# A helical minibinder for a bacterial HEAT repeat protein

The most distinctive residue of this site was a tryptophan, offering a broad aromatic ring beside an aspartate in one of the target's helices. The target was a bacterial HEAT repeat domain-containing protein, or possibly a single domain of it, and our binder was a miniprotein of 84 residues.

Target sequence: MGPFKDGWDEAKVEAVIARGDPDELLYVPIVVSLEPPDCTWSFAICKALATHADWRVRANAILGFGHLSRMCGDLERDIAPLIEAALDDAQWDVRASANDAAHDINHFLGWNLRTLD

Starting binder sequence: DAEEKLERLIEDALRFADSIDDDDDDIDADIAEFEKLLDNLKDFRDEHLPPDSPSSRWLKLYYTIFRSKLRNLKWRRRIKKKRQ

This is the structural model for those sequences.
């Protein structure tokens, strides 16, 4: 069911990150990107998780960049290489999530990232 | 009660999602079942949940995850048919 059934705040997110359990971490990028309490904070979390060893965690972090492009209307360009790498990820679910995120970022921010169609 | 029914719907969808693996030979059936599960969650939300309630926020998290999984399955199906 995940760690956020009873709600969440920044402290709870930080506690989940500190525990480091991938079965909990996979939910972190989604909650922080759908309802970002602070765009800089949420972006930093997704960026940190985007290279996680567990593919579920990094797929959700990559998807989070797409959410943040819509929710925040601006992102730092330093994640463009992360999207590019995810488009070539060994795990095909990560590639699909990167394609979705690239389309969102292109739509909302106009970055003209590569997509897989 | 409404909250227990929501939990059951989410648990059923999570269990189903975890059962799908890379060598899924019945991907059309899995897509159809996922679409049904998502429709059930949407209908439950629209019928029973206030828009800004804690339960609505909790459901939105899972709905986002499930919608992403469904898109990934549809993309996998397109690639599989292309190879055949």

All the structures and binding effects here came from modelling, so none should be taken as an experimental result.

That tryptophan was the target's Trp92. The binder's third helix ran from the target's N-terminal loop, across Tyr27 and Ile30, to Trp92 and Ala96, while its first helix touched the target's Met1 and Lys5. Each candidate was made from the best design so far, which we called the working design, and compared with it.

## Around the target's Met1 and Tyr27

With L14F, the binder was predicted to rank far below the working design. Leu14, in the binder's first helix, had only grazed the target's Met1 and Tyr27. With phenylalanine there, no reliable complex emerged. A rigid ring may have been too bulky for this margin of the interface.

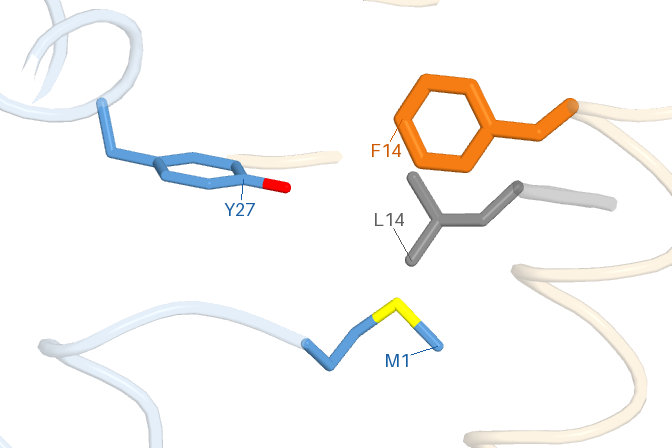
L14F near the target's Met1 and Tyr27, with the old side chain in gray, the new one in orange and target residues in blue. In every panel, a dashed line is a polar contact in that particular model; a bond that most other predictions lack is treated as absent in the text.

The Y62W candidate was computed to be much the weaker binder. Tyr62, in the binder's third helix, had rested against the target's Met1 and Tyr27 and hydrogen-bonded to the Met1 backbone. Tryptophan is larger and cannot put a donor where the hydroxyl was, which might explain why the binder found no convincing placement.

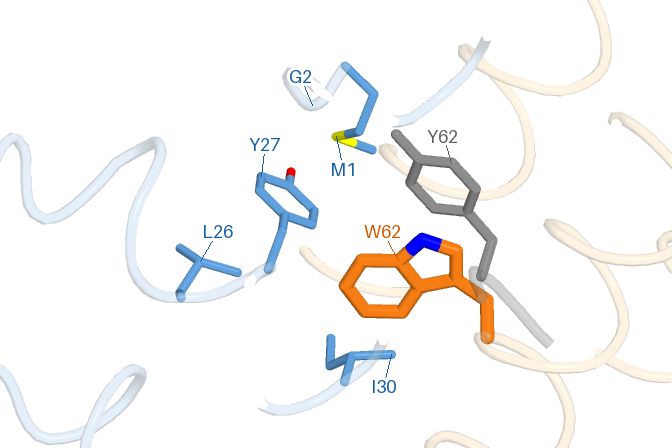
Y62W beside the target's Met1, Tyr27 and Ile30.

Carrying L61F, the binder was expected to be weaker than the working design. Its Leu61 had nestled against the target's Tyr27, Ile30 and Val31. Phenylalanine kept the two aliphatic partners but lost Tyr27, suggesting that a flat ring fitted this hydrophobic patch less well.

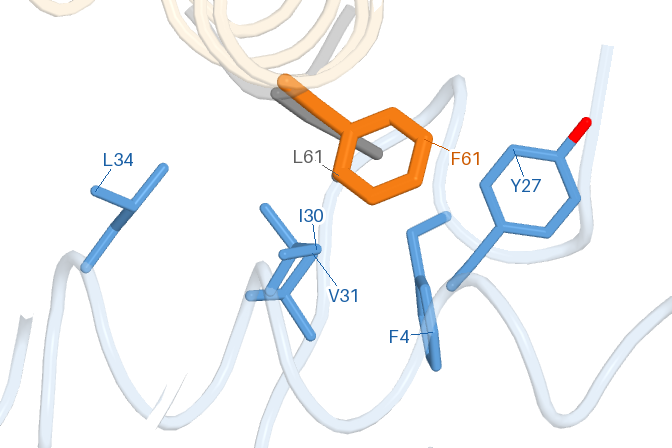
L61F among the target's Tyr27, Ile30, Val31 and Leu34.

When Y62F was introduced, predicted binding was weakened, and the position of the binder became uncertain. This substitution removed only the hydroxyl of its Tyr62, so the hydrogen bond to the target's Met1 backbone probably helped in this setting.

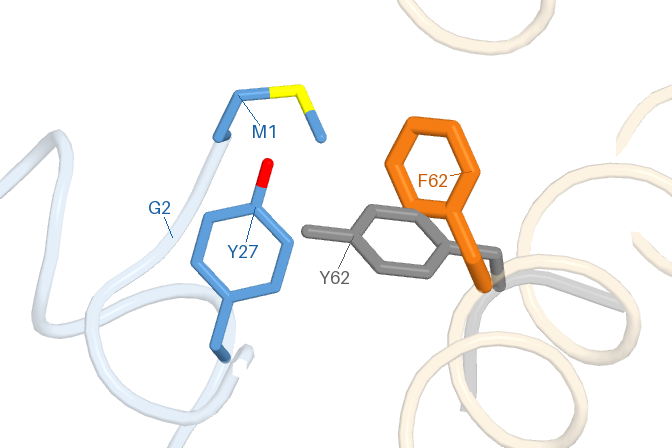
Y62F with the target's Met1, Gly2 and Tyr27.

With E7M, Y62D, I65Y and W75M together, the modelled binder ranked far below the working design. The original side chains had supplied, respectively, a salt bridge to the target's Lys5, the hydrogen bond to Met1, packing on Tyr27 and Ile30, and packing on Trp92, Ala96 and Leu116. No dependable complex remained. An aspartate facing a hydrophobic surface was a plausible liability, but we could not separate the effects.

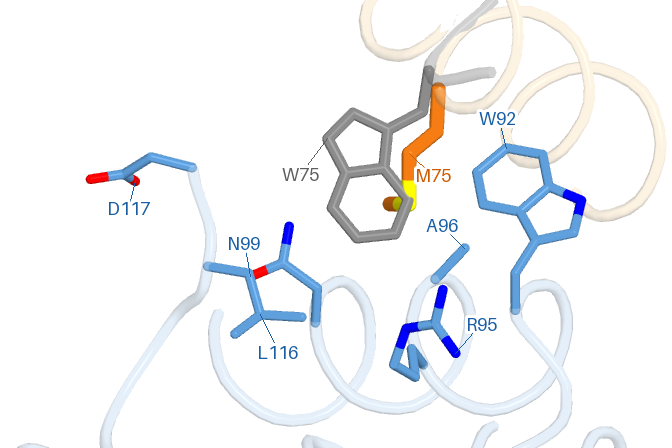
W75M, laid onto the earlier design's pose, near the target's Trp92, Ala96 and Leu116.

The Y62I candidate came out as the weaker binder in the prediction. Isoleucine still touched the target's Tyr27 but gave up both the packing and the hydrogen bond with Met1. The binder's Glu11 also lost Met1, its Trp58 gained Tyr27, and its Leu61 traded Tyr27 and Ile30 for Leu34 and Glu35. A shorter side chain apparently let this region slip. The starting sequence remained the working design.

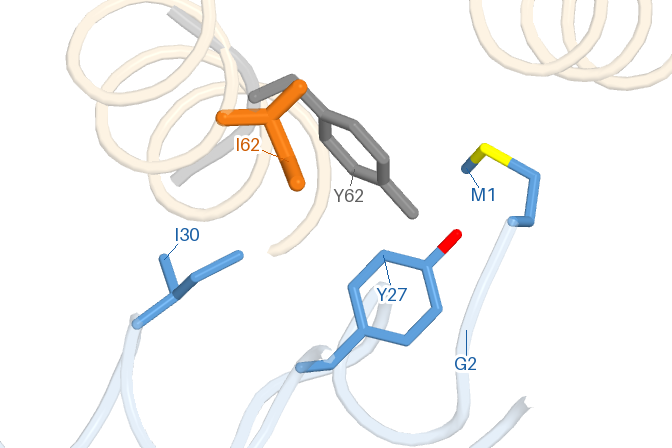
Y62I near the target's Met1, Tyr27 and Ile30.

## The central helices and their edges

Carrying I65M, the binder was predicted to be stronger, and this candidate became the working design. Ile65, in the binder's third helix, had packed against the target's Tyr27 and Ile30. Methionine kept both and reached Leu26, while the binder's Asn72 gained hydrogen bonds to the target's Asp93 and Ser97. A longer, flexible chain may have let the helix settle more comfortably.

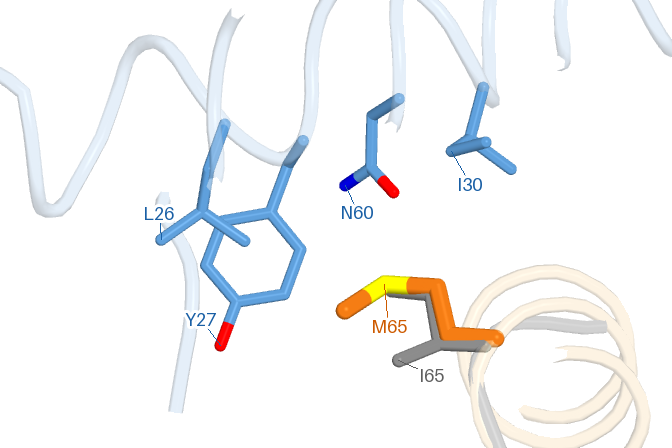
I65M with the target's Leu26, Tyr27, Ile30 and Asn60.

When R76F was introduced, computed binding was essentially unchanged. The binder's Arg76 had leaned on the target's Trp92, close to the like charge of Arg95. Phenylalanine removed that charge and still touched Trp92. Either side chain seemed able to cover the ring, and we kept arginine.

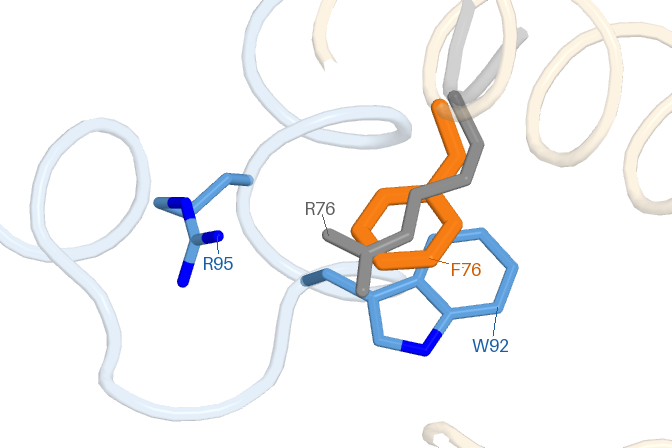
R76F beside the target's Trp92 and Arg95.

With L14M, the binder was expected to rank below the working design. Leucine had brushed the target's Met1 and Tyr27, whereas methionine brushed only Tyr27. Elsewhere, the binder's Asp22 met the target's Trp92, and its Asn72 lost a hydrogen bond to Asp93. Such light local contacts did not clearly explain the decline.

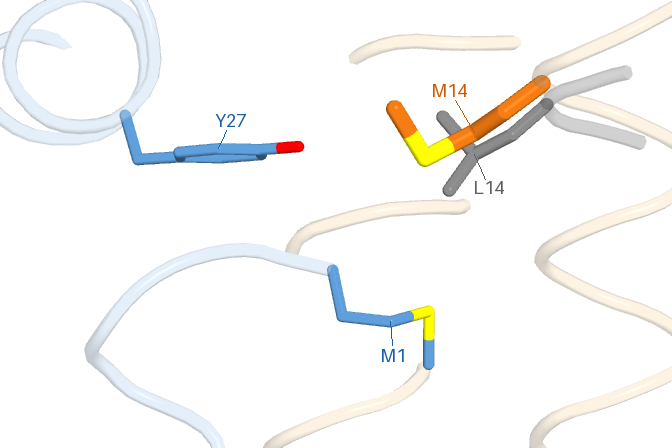
L14M near the target's Met1 and Tyr27.

## Trp92 and the target's C-terminal end

The candidate combining L14Y, R57I, W75M and R76M was predicted to be a far weaker binder, and it had no well-defined place on the target. It put a ring at binder position 14 again, removed the salt bridge from Arg57 to the target's Glu35, and replaced side chains that had covered the target's Ala96, Leu116 and Trp92. Any of these could have contributed.

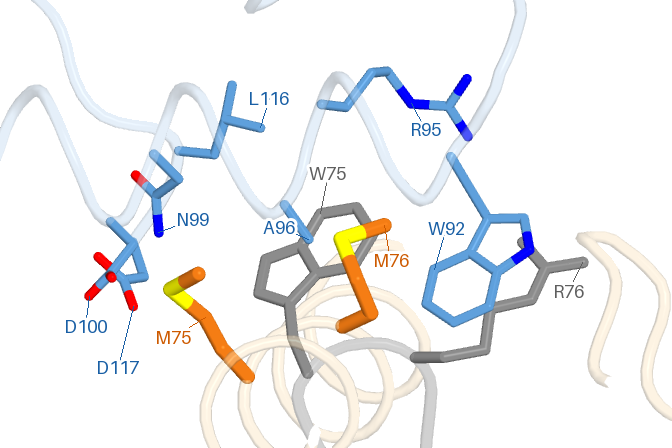
W75M and R76M near the target's Trp92, Arg95, Ala96 and Leu116.

Carrying E7V, R57N, W75I and R78N, the binder was again computed to be far weaker. Its Glu7, Arg57 and Arg78 had formed salt bridges with the target's Lys5, Glu35 and Asp117, and its Trp75 had touched Ala96 and Leu116. The model could not settle on a complex. Losing charge pairs at both ends was a reasonable suspect, though the isoleucine could also have mattered.

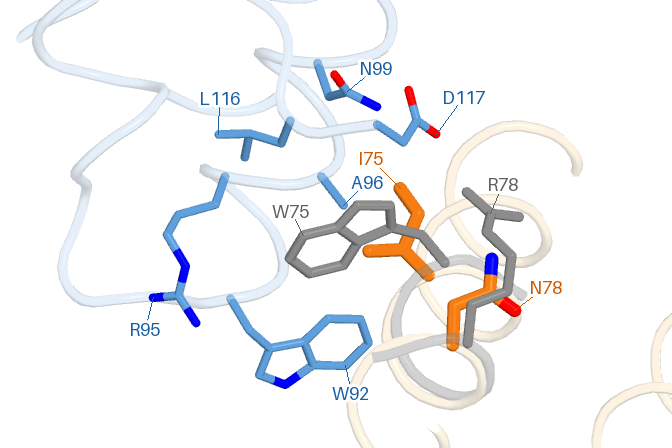
W75I and R78N, laid onto the earlier design's pose, near the target's Trp92, Ala96, Leu116 and Asp117.

When W75L was introduced alone, predicted binding improved, and we carried it forward. In the working design, the binder's Trp75 had touched the target's Ala96 and Leu116. Leucine left Leu116 but fitted among Trp92, Ala96, Asn99 and Asp117. The binder's Ile79 also reached Trp92, and its Asn72 exchanged hydrogen bonds to the Asp93 backbone and Ser97 for a backbone hydrogen bond with Trp92. The smaller side chain may have allowed a closer approach to the target's ring.

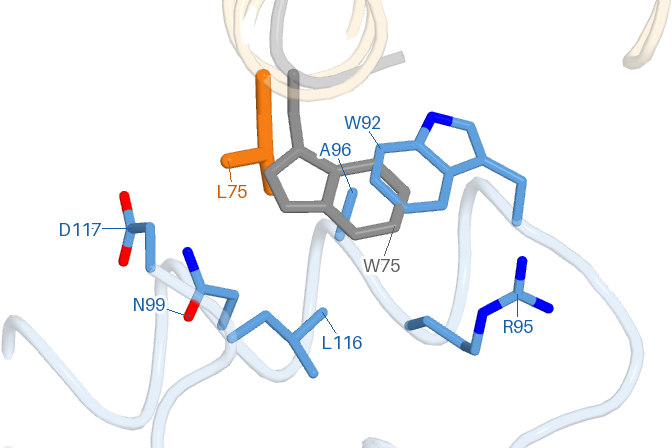
W75L among the target's Trp92, Ala96, Asn99, Leu116 and Asp117.

With E3I, E7M, S68E and L75A, the modelled binder fell far below the working design and lacked a trustworthy placement. Both of the binder's glutamates had paired with the target's Lys5. Its Ser68 had lain near the target's Asp100, which could repel an incoming glutamate, and alanine could hardly fill the space of Leu75. The candidate did not tell us which mattered most.

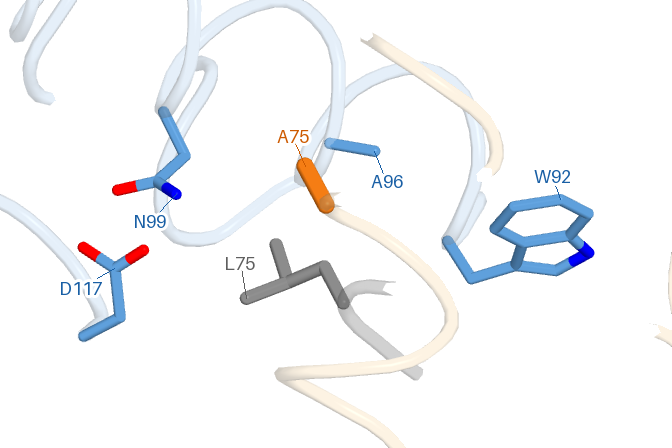
L75A facing the target's Trp92, Ala96, Asn99 and Asp117.

The N72R candidate was predicted to be neither stronger nor weaker. The binder's Asn72 had hydrogen-bonded with the target's Trp92 and Asp93 and touched Ala96. Arginine kept Ala96 and formed a salt bridge to Asp93, but the hydrogen bond with Trp92 disappeared. It looked like an even trade, and asparagine stayed.

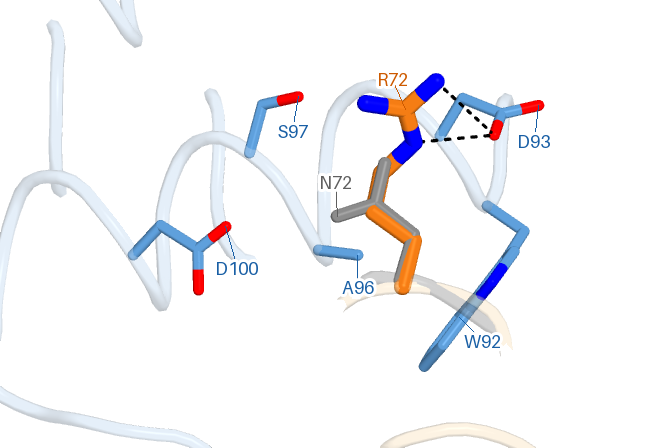
N72R with the target's Trp92, Asp93 and Ala96.

## Along the whole binding face

Carrying P50E, L61V, Y62F and S68A, the binder was expected to be stronger, and all four substitutions entered the working design. Binder position 50, in a loop, had no lasting target contact before or after. Val61 kept the target's Ile30 and Val31 and exchanged Tyr27 for Trp8. Phe62 packed on Met1 and Tyr27 without the old hydrogen bond, and Ala68 rested on Leu63, which serine had only skimmed.

The binder's Leu14 now packed on the target's Met1 and its Lys60 paired with Glu35, although its Glu3 came near the like-charged Asp6 and its Asn72 lost the backbone hydrogen bond with Trp92. Smaller side chains may have let the helix sit more snugly, but no single substitution could take the credit. Y62F alone had weakened predicted binding earlier, so its cost was either outweighed or changed by the new surroundings.

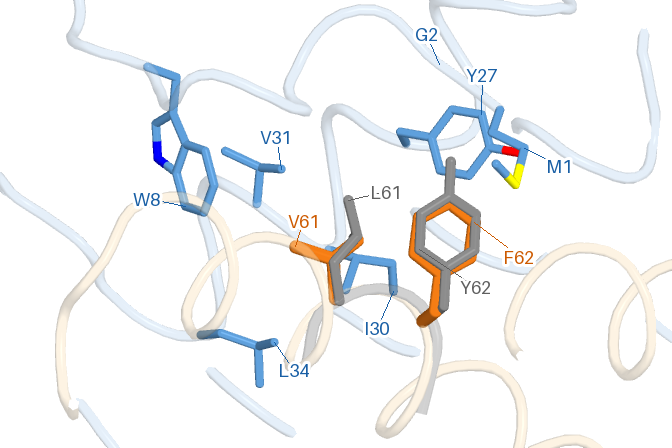
L61V and Y62F near the target's Met1, Trp8, Tyr27, Ile30 and Val31.

When L75F was introduced, computed binding was weakened. Phenylalanine kept the target's Trp92 and Asp117 but exchanged Ala96 and Asn99 for Leu116. The binder's Ile79 lost Trp92, though its Met65 regained contact with Leu26. This resembled the earlier tryptophan, and suggested that a ring here held the end of the helix away from the target.

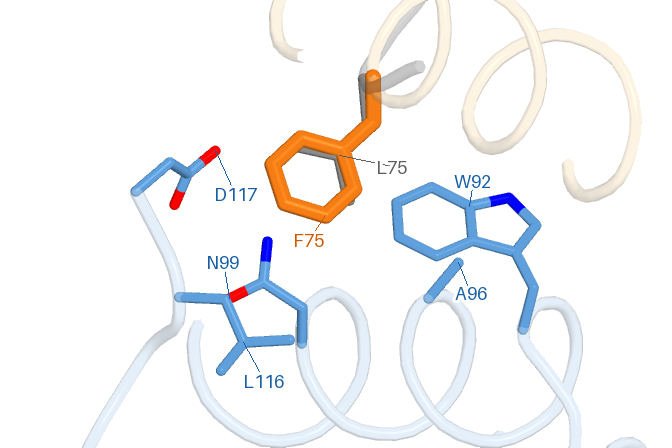
L75F among the target's Trp92, Ala96, Asn99, Leu116 and Asp117.

With E7D, P54R, N72G and R78M, the binder was predicted to rank alongside the working design, which we kept. Asp7 preserved the salt bridge to the target's Lys5, and Arg54 added one to Asp6, where proline had only packed. Gly72 gave up asparagine's side-chain contacts with Trp92, Asp93 and Ala96, leaving a backbone hydrogen bond with Trp92. Met78 touched Asp117 without arginine's salt bridge. Gains and losses may have cancelled.

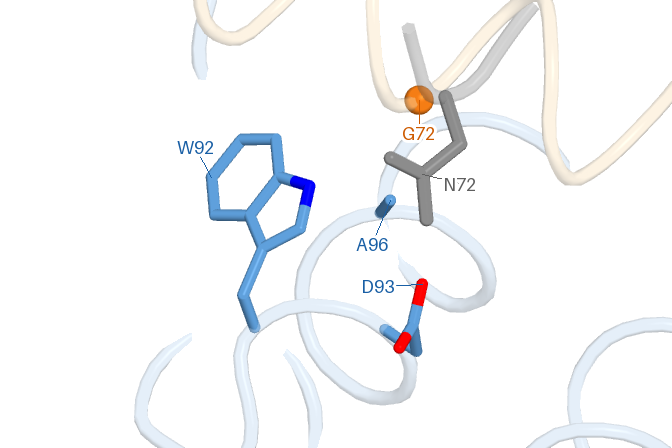
N72G beside the target's Trp92, Asp93 and Ala96.

The L75E candidate was much the weaker binder in the model. Of leucine's partners on the target, glutamate kept only Trp92, losing Ala96, Asn99 and Asp117. The binder's Arg78 lost its salt bridge to Asp117, and its Leu14 and Val61 let go of the distant Met1 and Trp8. A carboxylate was probably ill suited to a partly hydrophobic hollow bordered by an aspartate.

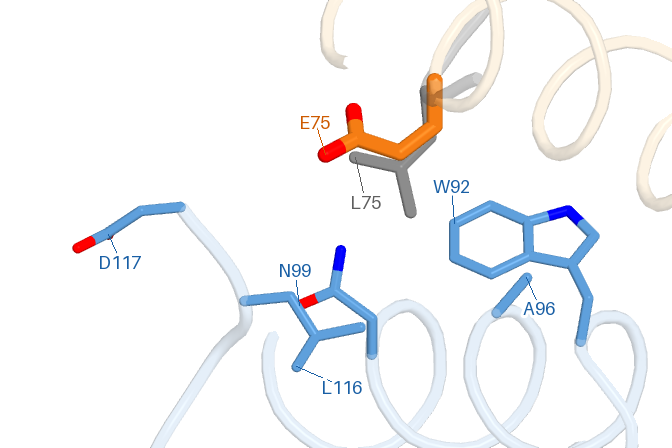
L75E facing the target's Trp92, Ala96, Asn99 and Asp117.

Carrying V61I, the binder was predicted to be no different from the working design, so valine stayed. Isoleucine held the target's Ile30 and Val31 but lost Trp8, while the binder's Met65 picked up Leu26. This patch seemed to accept either branched side chain.

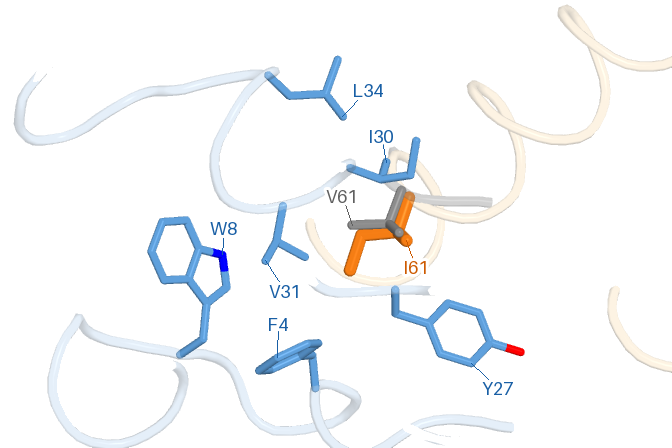
V61I near the target's Trp8, Ile30, Val31 and Leu34.

## The interface this target favored

The best design overall carried P50E, L61V, Y62F, I65M, S68A and W75L. It was predicted to bind far better than the starting sequence, with a confidently modelled interface.

Final binder sequence: DAEEKLERLIEDALRFADSIDDDDDDIDADIAEFEKLLDNLKDFRDEHLEPDSPSSRWLKVFYTMFRAKLRNLKLRRRIKKKRQ

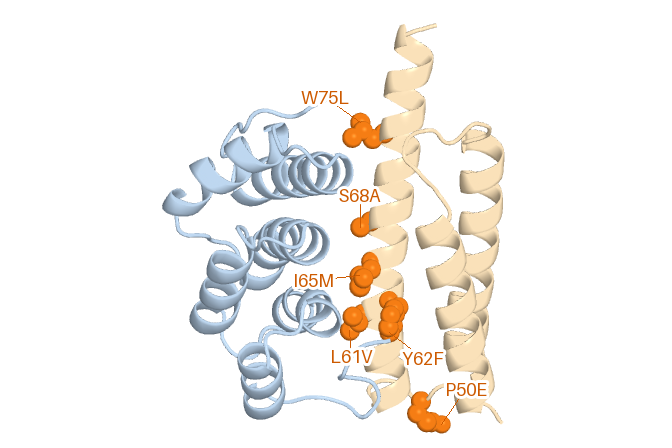
The whole final complex, with the target in pale blue, the binder in pale orange and the side chains that differ from the start as orange spheres.

The predictions favored a long helix with closely fitted hydrophobic side chains. Binder position 61 suited a branched aliphatic residue against the target's Ile30 and Val31, and position 65 did better with methionine than isoleucine against Tyr27 and Ile30. Position 62 suited a six-membered ring over Met1 and Tyr27, with phenylalanine succeeding only alongside other substitutions, including alanine at 68. At position 75, leucine was the best fit tried among the target's Trp92, Ala96, Asn99 and Asp117.

Around that core, the modelled binder paired its Glu3 and Glu7 with the target's Lys5, and its basic side chains with the target's Glu35, Asp93, Asp100 and Asp117. Binder positions 72 and 76 tolerated some change, but an extra salt bridge or a new ring there brought no predicted gain.

The predictions argued against phenylalanine or methionine at binder position 14, phenylalanine at 61, tryptophan or isoleucine at 62, and a ring or a negative charge at 75. They also suggested caution in stripping charge pairs without replacing them, although those losses were only tested in combination. On this surface, they favored a close fit over added bulk.